Biochemist: The target is aspartyl-tRNA(Asn) amidotransferase from Bacillota: MIGLIDKGTISNKIAKTVFKEMLESGKLPQQIVEEKGLVQISDEGAIKSIVEQVVAANPQSVEDFKAGKQKAIGFLVGQVMKESKGKANPALVNQLLAEVLSR

The starting minibinder is: SISAAEAILILMRKAENSNDEDLRVGFVNFVQSVRLVKKSPDPSELLGVARGIFGYMLKEFLGKSPDEIERISDDLIEMVKEMKANQ

Predicted structure:
């Protein structure tokens, strides 16, 4: 095989397969799963504080979300992850962001 | 211009090969956010959460521009919706 398009297509298919298997099995490579290095922030009060800061700092994104613009929640979550260095629990981020934005 | 699946594989390899705790935890959280989408009967907000985590990682760990993040994230959403529909 000498076609770059064929190799690119195979690479993308392989990448999708690897991701699908990771999602279905729940298995992550062992080098990623270092117990001490994988400290997730699950303290509801800490995450809520970050969410409140992010919401207060981004009034346009909040307005867009309330107008039904679905991409606005992705931006707000991105800011929450930036402030938490990627450590905030995704389920709690969703819960607390919805709670804060409904007020 | 890379696909969402290719970006995920690159992020995974970087997480495997570095001592960067933020990258490792972020990747685990990203995977969890997609698993939440797949399990939810009403995933619209959770799709936004997965998109947000992914966008953070594309910027922070791969240095992608805002335009690149938008395109790759749109591809993520399409792929995740397809995977959910086929489960």
């Amino acid at each position: 095989m000498i076609g770059l398009i064929d190799k690119g297509t195979i690479s993308n298919k392989i990448a999708k397969t690897v991701f699908k298997e990771m999602l279905e099995s729940g298995k992550l490579p062992q080098q990623i799963v270092e117990e001490k290095g994988l400290v997730q922030i699950s303290d509801e009060g800490a995450i809520k504080s970050i969410v409140e800061q992010v919401v207060a700092a981004n009034p346009q994104s909040v307005e867009d979300f309330k107008a039904g613009k679905q991409k606005a929640i992705g931006f707000l979550v991105g800011q929450v992850m930036k402030e938490s260095k990627g450590k905030a629990n995704p389920a709690l981020v969703n819960q607390l962001l919805a709670e804060v934005l409904s007020r | 211009s890379i696909s969402a699946a290719e970006a995920i594989l690159i992020l995974m390899r970087k997480a495997e090969n570095s001592n960067d705790e933020d990258l490792r935890v972020g990747f685990v959280n990203f995977v969890q956010s997609v698993r939440l989408v797949k399990k939810s009967p009403d995933p619209s907000e959770l799709l936004g959460v997965a998109r947000g985590i992914f966008g953070y990682m594309l910027k922070e760990f791969l240095g992608k521009s805002p335009d690149e993040i938008e395109r790759i994230s749109d591809d993520l959403i399409e792929m995740v919706k397809e995977m959910k529909a086929n489960q």

Structural biologist: All structures and binding effects here are computed predictions, not experimental measurements.

Biochemist: What happens with p.Ala5Val, p.Glu21Ile, p.Arg51Lys and p.Asp74Ile in the binder?

Structural biologist: Predicted affinity decreases, and no reliable complex emerges. Originally, Ala5 sits against the target's Ala15 and Lys16, and Arg51 beside its Lys71. Glu21 and Asp74 form salt bridges with target Lys87 and Lys71. Isoleucine cannot, which may contribute.

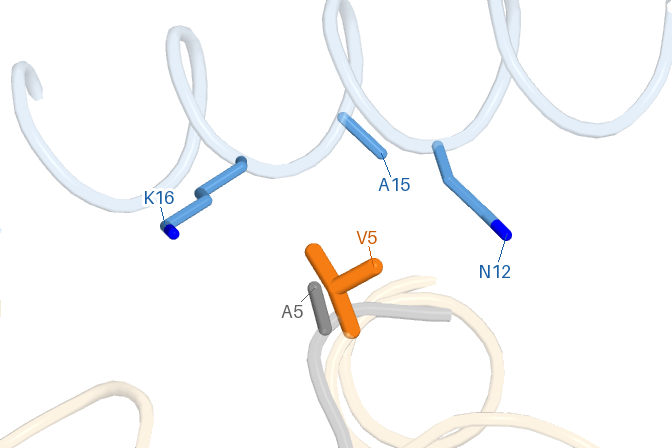
p.Ala5Val near target Asn12, Ala15 and Lys16, with the old side chain gray, the new one orange and target residues blue. The close-ups each come from a single predicted structure, whose polar contacts are dashed; a bond that most other predictions lack is treated as absent in the text.

Biochemist: And p.Met12Val, p.Asp22Asn, p.Phe27Trp and p.Glu70Leu?

Structural biologist: This mutant is expected to be a weaker binder. The shorter Val12 keeps target Met22 but loses Pro29, Trp27 trades target Ile32 for Phe19, and Asn22 only grazes target Lys85 and Lys87. Leu70 gives up a salt bridge to target Lys71. Any of these could matter.

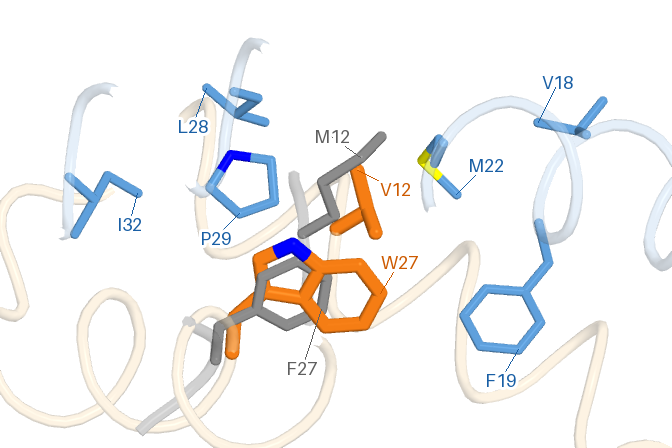
p.Phe27Trp and p.Met12Val near target Phe19, Met22, Pro29 and Ile32.

Biochemist: What about p.Glu16Ile, p.Val25Thr and p.Glu45Met?

Structural biologist: The combination is predicted to boost binding and becomes the working design. In helix 2, Thr25 keeps valine's branched shape but adds a hydroxyl, and hydrogen-bonds to the backbone of target Val39. In helix 3, Met45 extends beyond target Ile73 to Leu97 and Ala98, nonpolar neighbors that probably suit it better than glutamate. Ile16 shifts from target Pro29 and Ile32 to Leu28. Their contributions cannot be separated.

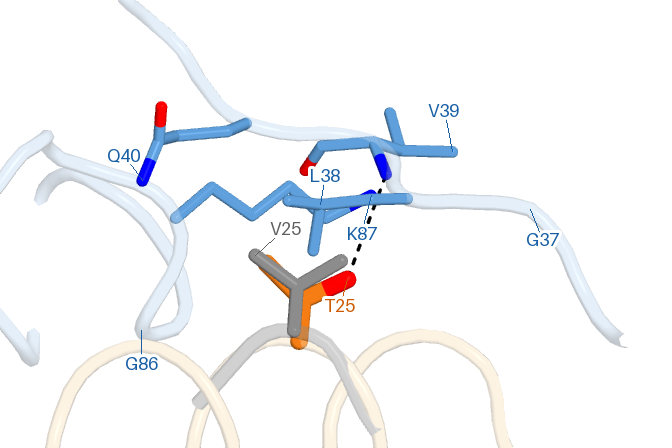
p.Val25Thr beside target Leu38, Val39, Gln40 and Lys87.

Biochemist: Does p.Arg13Glu change anything?

Structural biologist: Predicted affinity stays about level, so the working design stands. This helix 1 residue exchanges target Asp6 for Ile2. Tolerating a charge reversal suggests it contributes little.

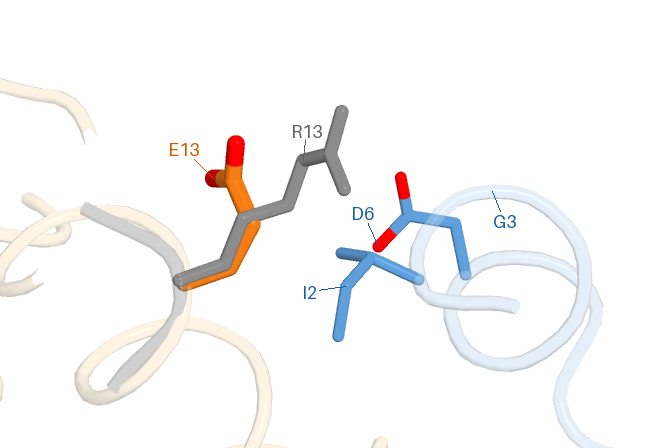
p.Arg13Glu near target Ile2 and Asp6.

Biochemist: How do p.Arg13Lys, p.Glu21Asp, p.Phe27Val and p.Phe30Met fare?

Structural biologist: Binding is predicted to be essentially unchanged, and they are not kept. Lys13 and Met30 lose steady contact with target Asp6 and Phe19, respectively, while the smaller Asp21 and Val27 withdraw from target Val39 and Met22. Gains elsewhere, including a salt bridge from binder Arg24 to target Glu35, may compensate.

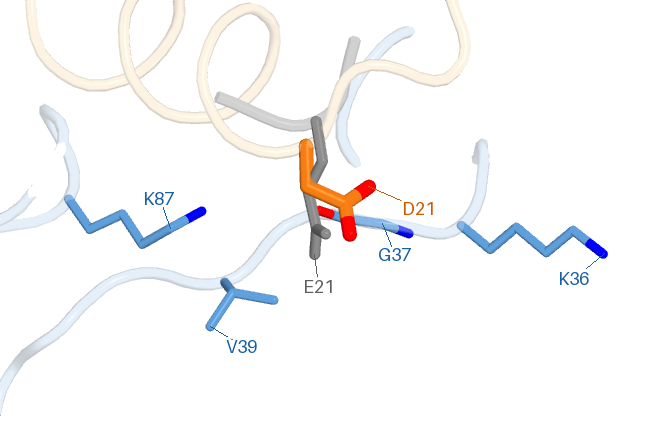
p.Glu21Asp near target Gly37, Val39 and Lys87.

Biochemist: And p.Tyr56Gln alone?

Structural biologist: It is predicted to diminish binding. Tyr56, in helix 3, covers target Met81, Lys82, Lys85 and Gly86, whereas glutamine reaches only Met81 and Lys82. A broad ring probably fits this junction of helix and loop better.

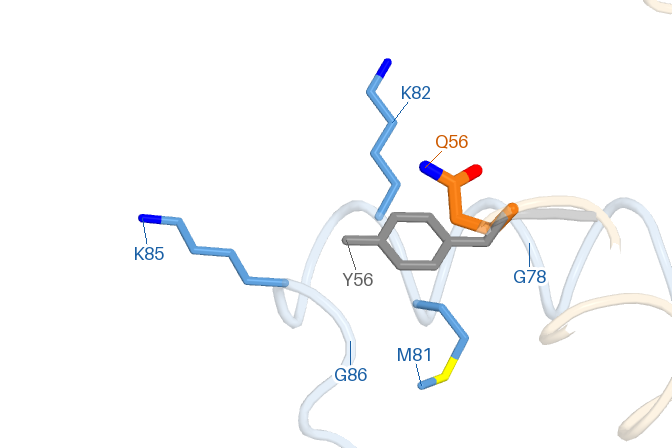
p.Tyr56Gln against target Met81, Lys82, Lys85 and Gly86.

Biochemist: What does p.Val31Lys do?

Structural biologist: It gives what is expected to be a weaker binder. Val31, in helix 2, nestles against target Met22 and Pro29. Lysine loses Pro29 but reaches Leu23 and Leu28 and hydrogen-bonds to the target backbone at Gly26 and Lys27. Those bonds may not repay the cost of putting a charge among nonpolar side chains.

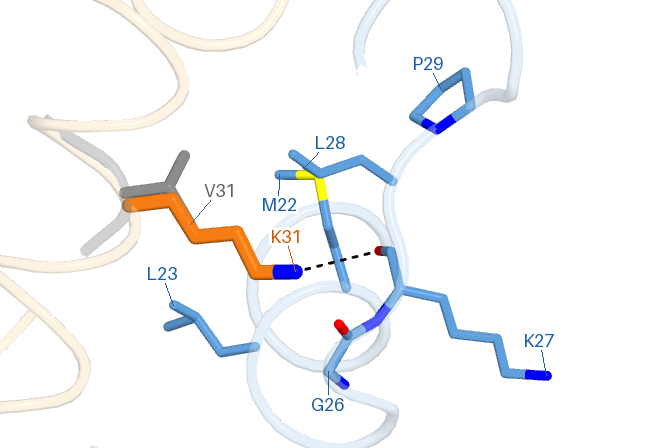
p.Val31Lys among target Met22, Leu23, Gly26, Lys27, Leu28 and Pro29.

Biochemist: How about p.Val28Ile?

Structural biologist: Predicted affinity increases, making this the working design. Val28, in helix 2, touches target Ile32, Val33 and Leu38; isoleucine touches Leu28 and Ile32. Binder Met12 and Ile16 also gain target Pro29. The extra carbon may fill this hydrophobic patch more snugly.

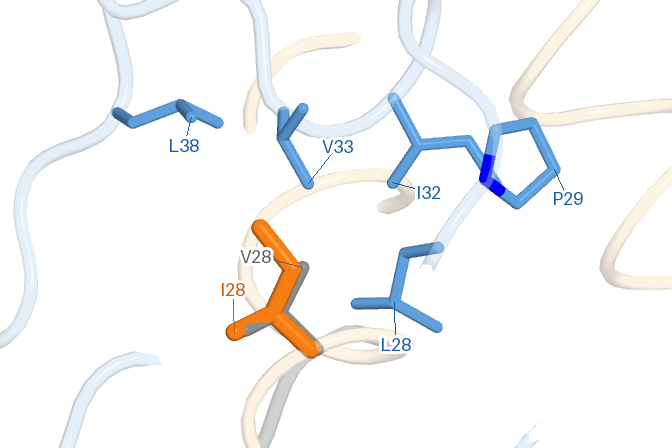
p.Val28Ile among target Leu28, Ile32, Val33 and Leu38.

Biochemist: What comes of p.Glu6Arg, p.Leu46Ile and p.Arg51Leu?

Structural biologist: Predicted affinity decreases sharply, with no dependable binding arrangement. Beforehand, Glu6 meets target Asn12, Leu46 meets Asn94, and Arg51 lies against Lys71 and Gly74. Removing the like-charge pairing with Lys71 sounds helpful, so these contacts do not explain the drop.

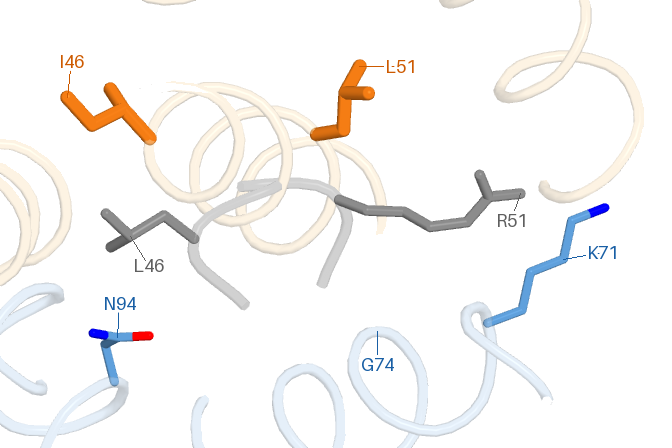
p.Arg51Leu and p.Leu46Ile overlaid on the earlier design's pose, near target Lys71, Gly74 and Asn94.

Biochemist: And p.Lys38Leu?

Structural biologist: No real change in binding is predicted, so lysine stays. Both side chains touch target Leu23, suggesting that lysine's carbon chain already does what leucine can.

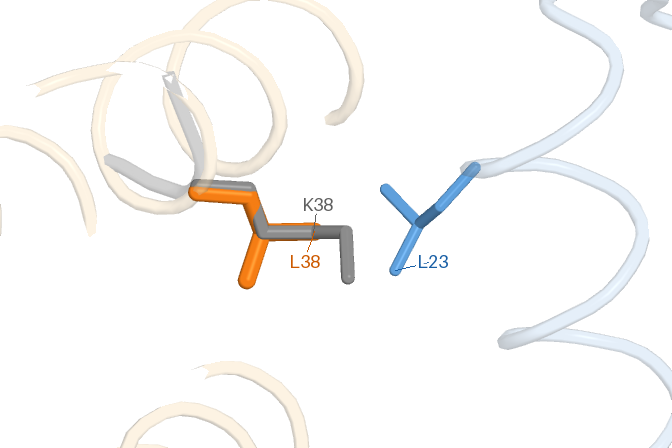
p.Lys38Leu beside target Leu23.

Biochemist: What about p.Val49Thr, p.Ile53Thr and p.Glu70Asp?

Structural biologist: This is expected to be a much weaker binder. Thr49 keeps target Val77 and adds a hydrogen bond to Asn94, while Thr53 keeps target Met81 but loses Pro90. Asp70 preserves the salt bridge to target Lys71. I suspect the hydroxyls sit poorly in this largely nonpolar patch, though neither is tested alone.

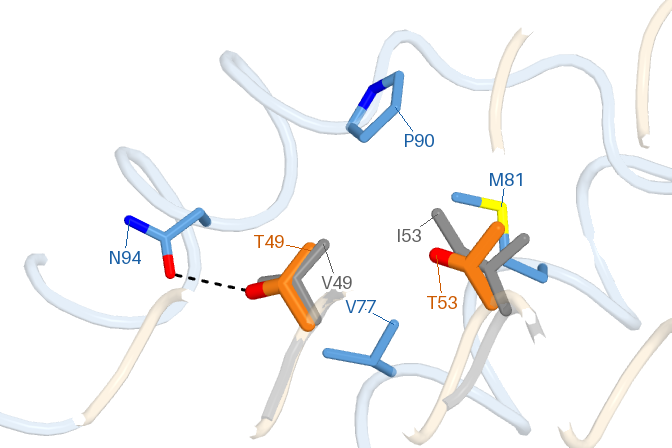
p.Val49Thr and p.Ile53Thr facing target Val77, Met81, Pro90 and Asn94.

Biochemist: How does the mutant with p.Glu6Asp, p.Arg35Met, p.Tyr56Leu and p.Asp74Asn behave?

Structural biologist: These are predicted to diminish binding severely, leaving its placement uncertain. Glu6, which touches target Asn12, is shortened. Arg35's side chain, hydrogen-bonded to the backbone of target Leu23, is replaced, and both the Tyr56 ring and Asp74's charge pairing with target Lys71 disappear. The earlier glutamine result makes the ring one plausible cause.

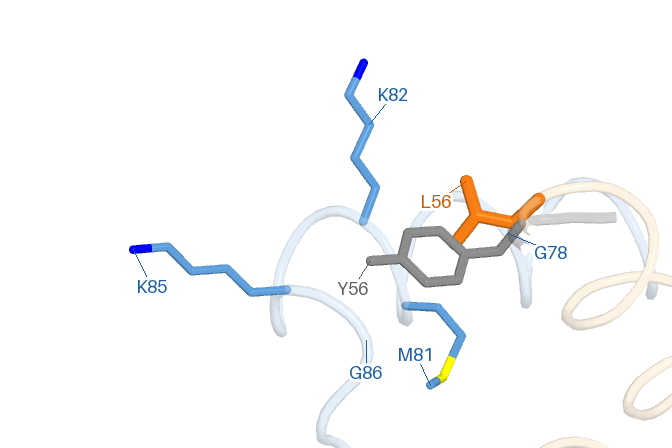
p.Tyr56Leu near target Met81, Lys82, Lys85 and Gly86.

Biochemist: And p.Met12Lys, p.Asp22Glu, p.Ser44Lys and p.Leu46Pro?

Structural biologist: Together they are predicted to boost binding, and all enter the working design. Lys12 moves from target Met22 and Pro29 to Leu28. Glu22 trades a salt bridge with target Lys87 for contact with Lys85. Lys44 brushes target Gln70 and Ile73, where serine made no lasting contact, and Pro46 retains target Asn94. Binder Ile16 gains a backbone hydrogen bond to target Lys36. Proline might steady the start of helix 3, but the contacts offer no clear explanation.

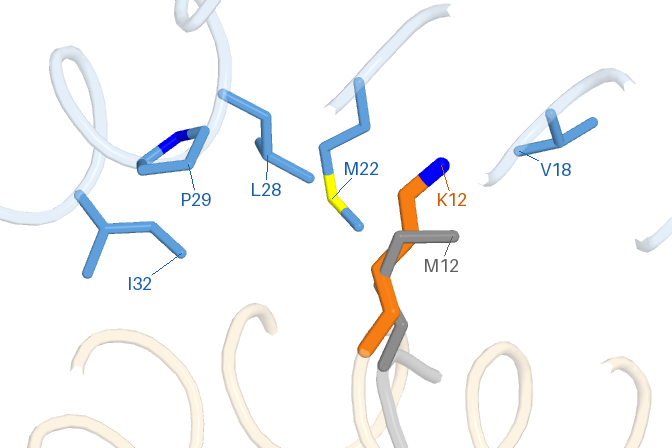
p.Met12Lys near target Met22, Leu28 and Pro29.

Biochemist: What does p.Gly52Asn do?

Structural biologist: Predicted affinity decreases steeply, and the complex cannot be placed with confidence. Gly52, in helix 3, lightly touches target Gly74, Val77 and Gly78. Glycines let helices approach closely, so asparagine probably has no room.

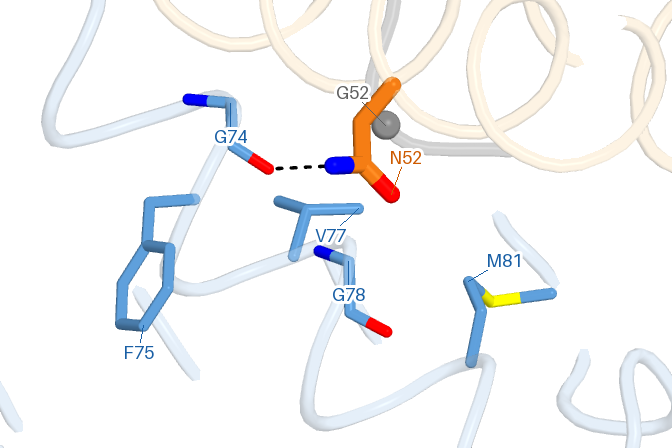
p.Gly52Asn opposite target Gly74, Val77 and Gly78.

Biochemist: And p.Leu9Tyr?

Structural biologist: Predicted affinity hardly moves, and leucine stays. In helix 1, it touches target Ala15 and Val18, while tyrosine keeps only Val18. The ring seems tolerated without adding anything.

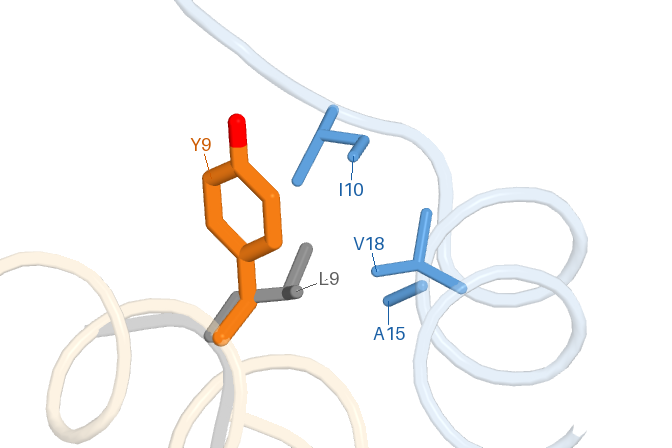
p.Leu9Tyr near target Ala15 and Val18.

Biochemist: What about p.Ile16Glu, p.Glu22Asp, p.Thr25Val and p.Ile28Val?

Structural biologist: Restoring these starting residues is predicted to diminish binding. Val25 loses the hydrogen bond to target Val39, Val28 trades target Ile32 and Leu38 for Leu28, and Glu16 leaves target Leu28 for Pro29, Gln31 and Ile32. Asp22 regains its salt bridge to target Lys87, apparently too little to compensate.

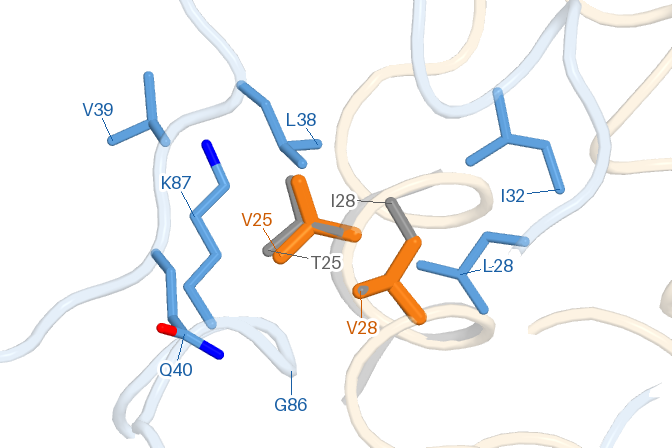
p.Thr25Val and p.Ile28Val near target Leu28, Ile32, Leu38 and Val39.

Biochemist: And p.Leu36Phe, p.Lys38Pro and p.Met83Leu?

Structural biologist: A far weaker binder is expected, with no trustworthy model of the complex. Previously, Leu36 meets target Asn94, Lys38 skims Leu23, and Met83 rests against Phe19 and Lys20. Proline could distort helix 2, or the other side chains could fit poorly.

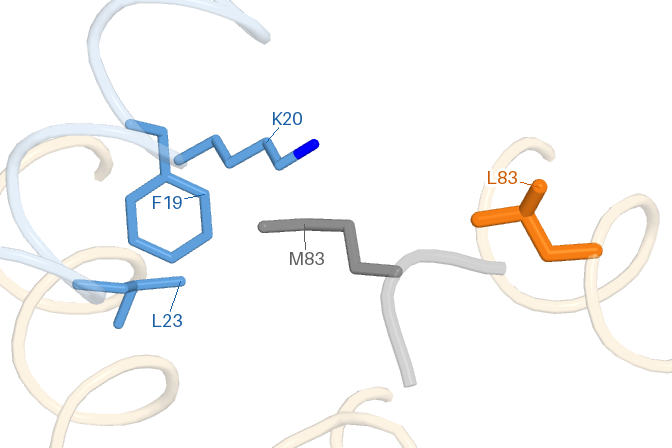
p.Met83Leu overlaid on the earlier design's pose, near target Phe19, Lys20 and Leu23.

Biochemist: Which design is best overall?

Structural biologist: The working design, carrying p.Met12Lys, p.Glu16Ile, p.Asp22Glu, p.Val25Thr, p.Val28Ile, p.Ser44Lys, p.Glu45Met and p.Leu46Pro. It is expected to be a much stronger binder than the start, and its interface is confidently modelled: SISAAEAILILKRKAINSNDEELRTGFINFVQSVRLVKKSPDPKMPLGVARGIFGYMLKEFLGKSPDEIERISDDLIEMVKEMKANQ

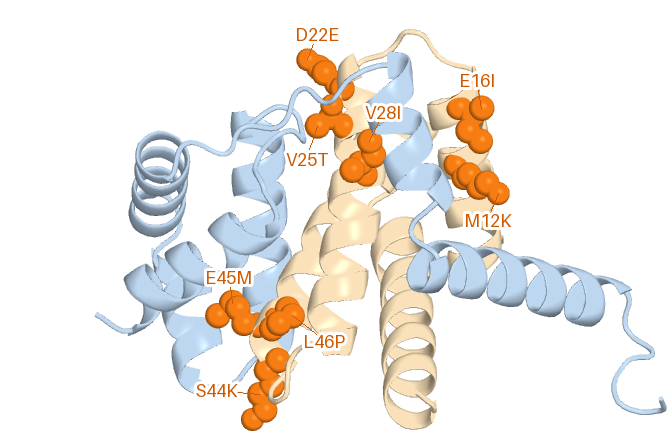
The final complex, with the target pale blue, the binder pale orange and side chains that differ from the start as orange spheres.

Biochemist: So what does this target want from a binder?

Structural biologist: The predictions favor close nonpolar contact along binder helices 2 and 3. Single substitutions support isoleucine at 28 near target Ile32, valine at 31 against target Met22 and Pro29, glycine at 52 facing the target's glycines, and tyrosine at 56 across target Met81 to Gly86.

Grouped substitutions suggest, less firmly, hydrophobic side chains at binder positions 45, 49 and 53, and threonine at 25 to bond with the target backbone. The final model also has binder Asn29 and Arg35 making hydrogen bonds, and Glu70 and Asp74 pairing with target Lys71, none tested alone. Binder positions 9, 13 and 38 tolerate the single substitutions tried.

The predictions argue against bulk at 52, losing the ring at 56, a charge at 31, and probably polar groups at 49 and 53 together, even when the change brings a new hydrogen bond.